Q: What is the target?

A: It is a GreA/GreB family transcription elongation factor from Gammaproteobacteria, or possibly one domain of it.

Q: The binder is a nanobody, and both chains are numbered sequentially.

Target: MPTLNIIADTPADQERVFFSAWVLLENDKGEELLYRIMGADEFEMDKRYISLDSPLAQALLKKTFADQVQIRNEFQEIQYTVVDIQYGTEFIAD

Starting nanobody: QVQLQESGGGLVQAGGSLRLSCAASGNISKYSAMGWYRQAPGKEREFVAAINHNGRTAYADSVKGRFTISRDNAKNTVYLQMNSLKPEDTAVYYCASLGLGYWGQGTQVTVSS

Predicted structure:
Amino acid sequence: MPTLNIIADTPADQERVFFSAWVLLENDKGEELLYRIMGADEFEMDKRYISLDSPLAQALLKKTFADQVQIRNEFQEIQYTVVDIQYGTEFIAD
Amino acid sequence: QVQLQESGGGLVQAGGSLRLSCAASGNISKYSAMGWYRQAPGKEREFVAAINHNGRTAYADSVKGRFTISRDNAKNTVYLQMNSLKPEDTAVYYCASLGLGYWGQGTQVTVSS
């Protein structure tokens, strides 16, 4: 009997940001921010979740360690640097 | 306040090696990513290499296979081992905290042909 290995929500390329990634960011003021990219049905389950549809999540897709993204609003432009990416139910800080 | 202090620069012949060090002090987060940038005269500063707290690394294409970044967390020190140096690697090398915008004073690396 073959063993079924169900790999749910874990992309093959875990070096890049995709759906379900935990992404640790630093902004240009030195603040560290931890988000997980989730669907619209899931983002209210945890305050760290952001919707895949959000401007930040869209900018982060396919990014990897050391990449930078800029998010602009009417008042300012904020630069974020990707400092870590993990997949799984929790982000492991050490 | 984060202070970054580079050392290890100098003059070397093409094909040679140098090791740069960057000592970090002050209130730096254990999650901070550290890296190296360089700036040659008349050119824009460019990314060279970075390492995060988990040891994940990134390199510019121009240095892959020749440069190795490493980190000694006990000493809060990041190293850049530069092998097979080329005249094109001549620049001031800056240590930086990638997210925080802190930079060292820079250390000159000169590669003669």

Where do they meet?

A: The site spans strands and loops, mixing the target's acidic E15, E26, E32, D84 and D94 with its nonpolar L24, F65, A66 and V83. The binder's CDR1 lies by E32, CDR2 by F65 and D84, and CDR3 by E26 and T81. All structures and effects here are computed, with outcomes taken from interface scores and not from experiment.

Q: What do N52Y, R56Q and T57F do in the binder's CDR2?

A: The modelled interaction gets much weaker, with no reliable placement on the target. N52 lay against the target's F65 and hydrogen-bonded to the V83 backbone, R56 formed salt bridges with E15 and D84, and T57 only grazed F65. Lost charge and added bulk are both plausible causes.

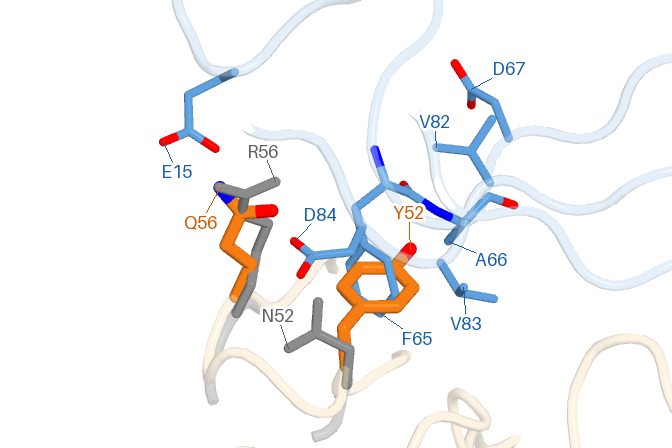
N52Y and R56Q overlaid on the parent's pose near the target's E15, F65, V83 and D84, with old side chains gray, new ones orange and target residues blue. Throughout, dashed lines are the polar contacts of just the one model drawn; the text goes by what most predictions agree on, which may be fewer bonds.

Q: And G99P, in CDR3?

A: It is predicted to diminish binding sharply, and no dependable pose emerges. G99 only brushes the target's E26, N27, D28, G30 and T81. Proline restricts the backbone and removes its NH, which this loop may not tolerate.

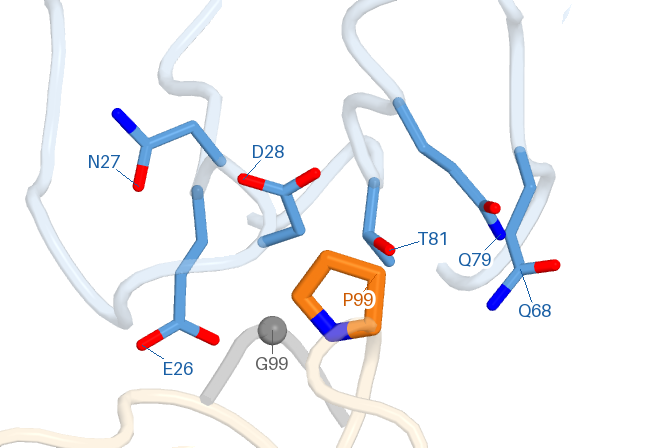
G99P beside the target's E26, N27, D28 and T81.

Q: How about A33L, N54S and L98E?

A: This variant is inferior by the score, and its position is uncertain. In the parent sequence, A33 rests on the target's F65, N54 hydrogen-bonds to D84, and L98 covers A66 and T81. Glutamate seems ill suited to that largely nonpolar spot, though the other changes could contribute.

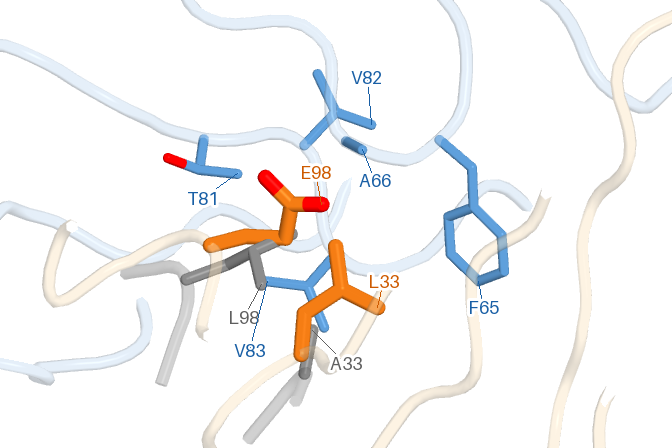
A33L and L98E with the target's F65, A66, T81 and V83.

Q: What about G99L?

A: Predicted binding is greatly reduced, again without a trustworthy pose. Leucine keeps the backbone NH, so that alone is not enough. There may be little room beside the target's E26, or the loop may need glycine's flexibility.

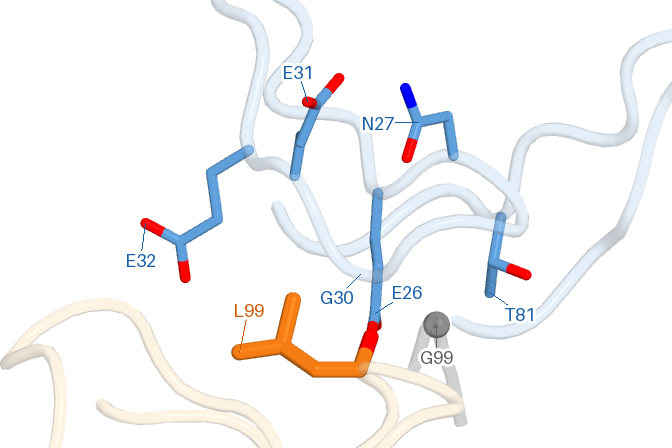
G99L near the target's E26, N27, G30 and T81.

Q: What happens with Y31R, N54H and L100S, one in each CDR?

A: Predicted binding is essentially unchanged, so the parent sequence stays. R31 trades tyrosine's packing against the target's L24, E32 and A93 for a salt bridge to E32. H54 leaves D84 for A93 and D94, while S100 gives up E26 and G30 and just skims D28. The binder's S29 also loses its hydrogen bond to E32. Gains and losses may cancel.

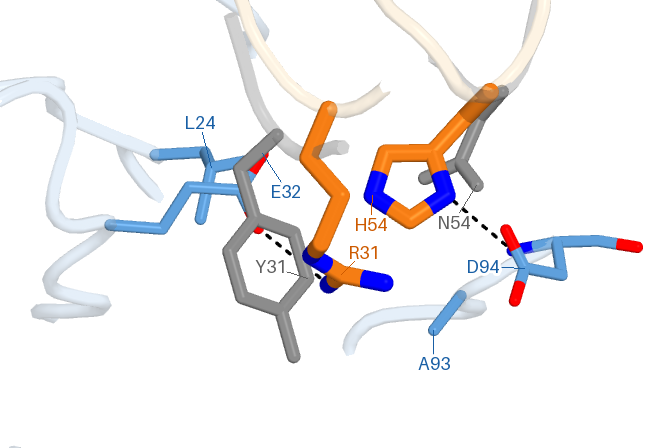
Y31R and N54H near the target's L24, E32, A93 and D94, with the old binder overlaid on the new pose.

Q: And Y31I with N52Y and R56M?

A: The variant is far inferior by the score and cannot be placed with confidence. It removes the ring lying on the target's L24, the asparagine bonded to V83 and the charge facing E15 and D84. Positions 52 and 56 are again suspects, but neither is isolated.

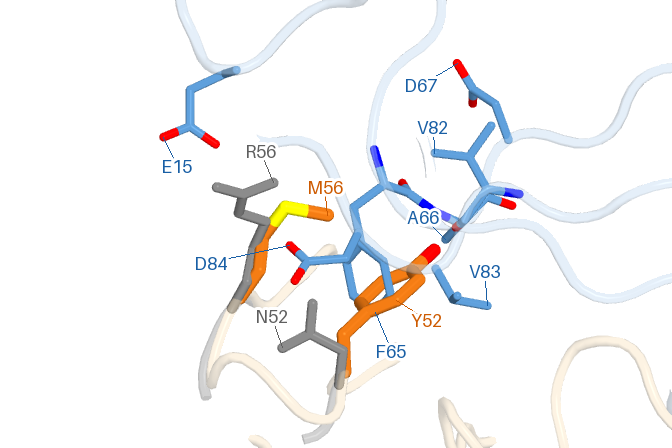
R56M and N52Y overlaid on the parent's pose by the target's E15, F65, V83 and D84.

Q: What follows from S32G, N54I and G99D?

A: The modelled interaction weakens greatly, leaving no clear pose. The side chains that hydrogen-bonded to the target's E26 and D84, the binder's S32 and N54, are gone. Aspartate at 99 could also be repelled by E26 and D28.

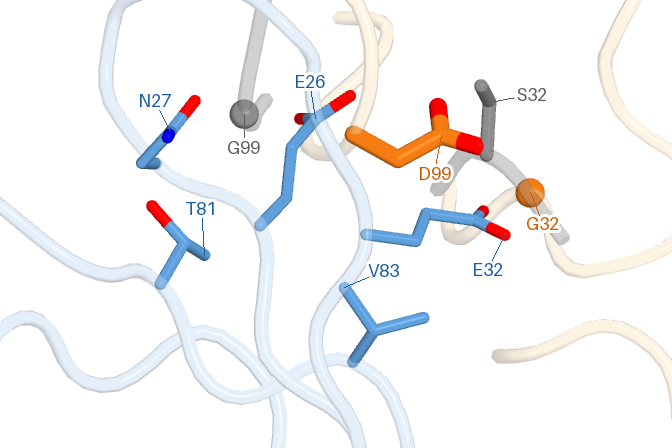
G99D and S32G near the target's E26, N27 and E32.

Q: And G99D alongside S29W and L100I?

A: Predicted binding is steeply reduced, and the pose is unresolved. S29 had bonded to the target's E32, and L100 lay over E26 and G30. The recurring G99D is a likely cause, though the bulky tryptophan and branched isoleucine may matter too.

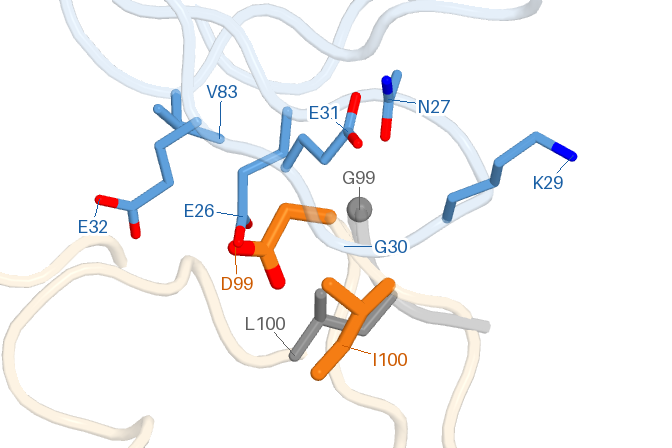
G99D and L100I overlaid on the parent's pose by the target's E26, G30 and E32.

Q: What does N54R do in CDR2?

A: It is predicted to boost binding, and joins the parent sequence. The hydrogen bond to the target's D84 becomes a salt bridge, and the longer side chain also lies against D94, so a positive charge appears to suit this acidic patch.

Other binder residues adjust. R56 gives up its D84 salt bridge and hydrogen-bonds to T64, S97 bonds to E26, and L98 reaches F65. A33 loses its packing with F65, as does L100 with E26.

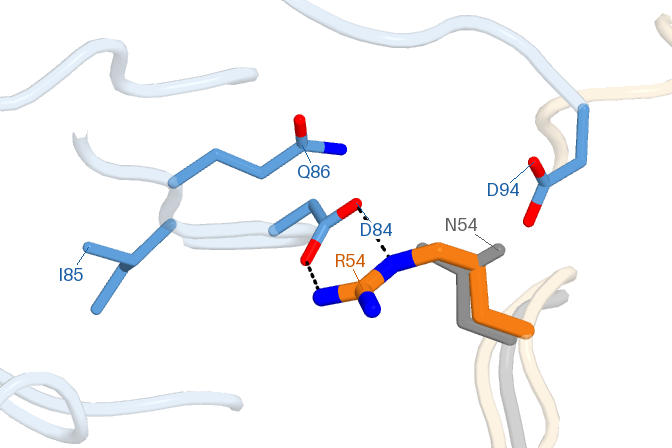
N54R with the target's D84, Q86 and D94.

Q: From there, what about N52S, H53R and R54G?

A: The modelled interaction gets weaker. S52 still meets the target's F65 but lacks the bond to the V83 backbone, R53 lies against D94 where histidine met D84, and G54 forfeits the D84 salt bridge. Those lost polar links probably outweigh the packing that A33 and L98 gain. The binder also loses S29's bond to E32, Y31's contact with A93 and L98's backbone bond to T81.

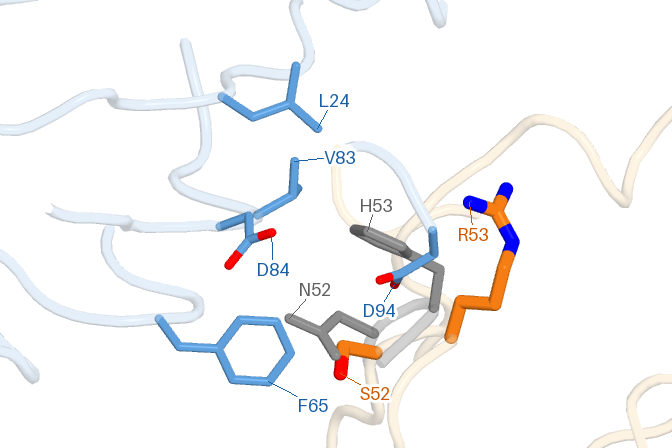
H53R and N52S near the target's F65, V83, D84 and D94.

Q: And H53R with K30S and S32Y?

A: This variant is superior by the score and becomes the parent sequence. The binder's S32 had come to make only slight contact with the target's E32, whereas Y32 spreads over L24, V83 and D84 and hydrogen-bonds to D84. Tyrosine offers both a ring for the nonpolar patch and a hydroxyl for the acid. R53 forms a salt bridge with D94, while position 30 makes little contact before or after.

N52 also gains a bond to D84 and R54 meets Q86, though S29 lets go of E32 and Y31 of A93. Y32 and R53 look the likeliest contributors, but the credit cannot be divided.

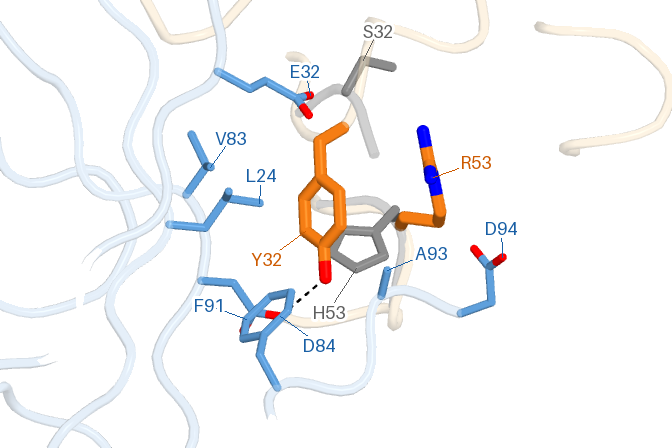
S32Y and H53R with the target's L24, V83, D84 and D94.

Q: How do Y32R, G99S and G101K compare?

A: They are predicted to diminish binding. R32 abandons the target's L24, V83 and D84 for a salt bridge with E26 and a bond to the G30 backbone. S99 contacts and hydrogen-bonds to E26, which glycine bonded through its backbone. K101 lies against K29 and G30, where glycine hardly reached the target. The new contacts apparently cannot make up for losing the tyrosine or glycines.

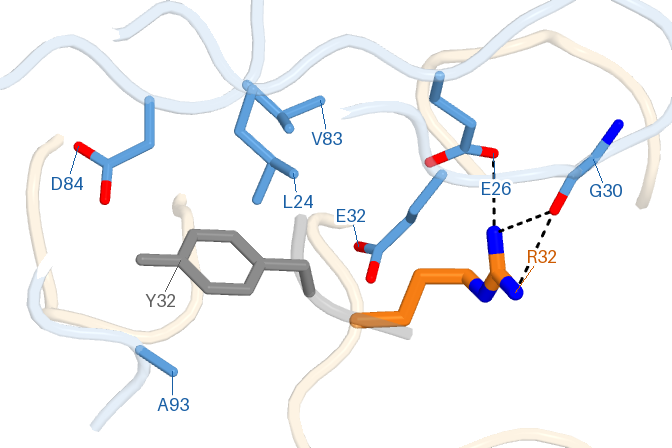
Y32R among the target's L24, E26, G30, V83 and D84.

Q: What of N52E, S97E and G101S?

A: The variant is markedly inferior by the score, with no credible pose. N52 hydrogen-bonded to the target's V83 and D84, S97 bonded to E26, and G101 skirted D28 and G30. Both glutamates would face acids, so repulsion is a reasonable inference.

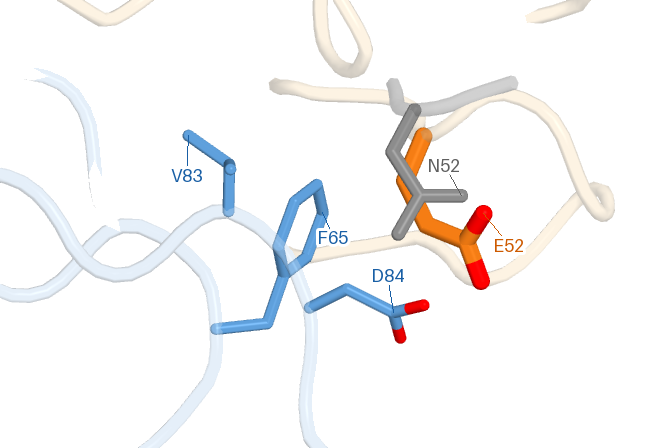
N52E beside the target's F65, V83 and D84.

Q: And S30Q, Y31A and R53N?

A: Predicted binding is much reduced. N53 makes no lasting contact, so the salt bridge to the target's D94 disappears, while positions 30 and 31 contribute little contact either way. The interface also shifts: R54 leaves Q86, G99 loses its bond to E26, Y32 meets E32, and R56 swaps T64 for D84 and the I85 backbone. Losing R53 may matter most, but the contacts do not fully explain so large a drop.

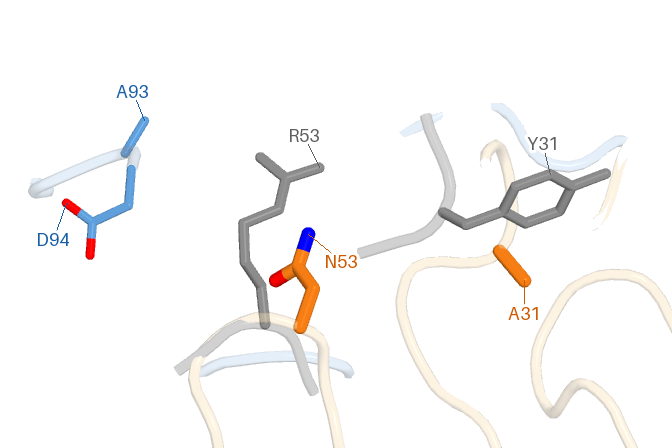
R53N and Y31A near the target's A93 and D94.

Q: What does R56E do?

A: The modelled interaction becomes far weaker. Arginine lay against the target's F65, formed a salt bridge with E15 and hydrogen-bonded to T64. Glutamate loses these and puts a negative charge close to D84, suggesting that this position needs a positive one.

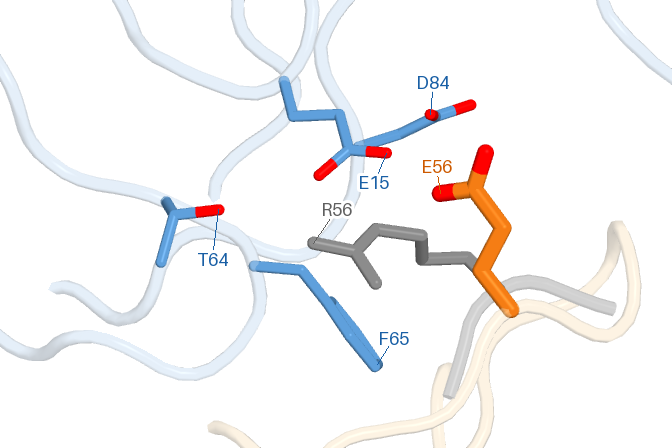
R56E with the target's E15, T64, F65 and D84.

Q: What about N52R, A58D and G99H?

A: Together they are predicted to diminish binding severely, and no convincing pose is found. Arginine may be too long for N52's place among the target's F65, V83 and D84. Aspartate puts a charge where A58 touched F65, and histidine adds bulk where G99 bonded to E26. Any of these could be responsible.

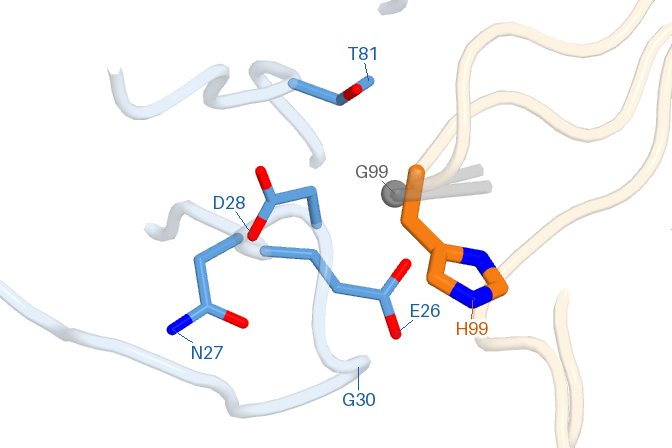
G99H near the target's E26, N27, D28 and G30.

Q: Which design is best overall?

A: The one carrying K30S, S32Y, H53R and N54R. It is far superior to the start by the score, and its interface is predicted with confidence.

Final nanobody: QVQLQESGGGLVQAGGSLRLSCAASGNISSYYAMGWYRQAPGKEREFVAAINRRGRTAYADSVKGRFTISRDNAKNTVYLQMNSLKPEDTAVYYCASLGLGYWGQGTQVTVSS

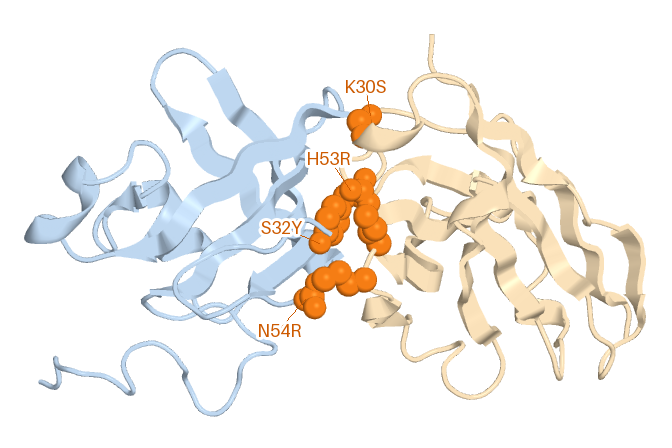
The final complex, with the target pale blue, the binder pale orange and side chains that differ from the start as orange spheres.

Q: What does this target want from a binder?

A: The predictions favor arginines at binder positions 53, 54 and 56, paired with the target's D94, D84 and E15 respectively. They favor tyrosine at 32, covering L24 and V83 while bonding to D84. Around the target's F65 and A66, the model keeps small A33, A50 and A58, nonpolar F47 and L98, and a compact hydrogen-bonding N52. S97 and the backbone of G99 hold the target's E26.

They disfavor replacing G99 or reversing the charge at 56. On the less direct evidence of combined changes, they also argue against bulk at 52 and acids at 52, 58, 97 or 98.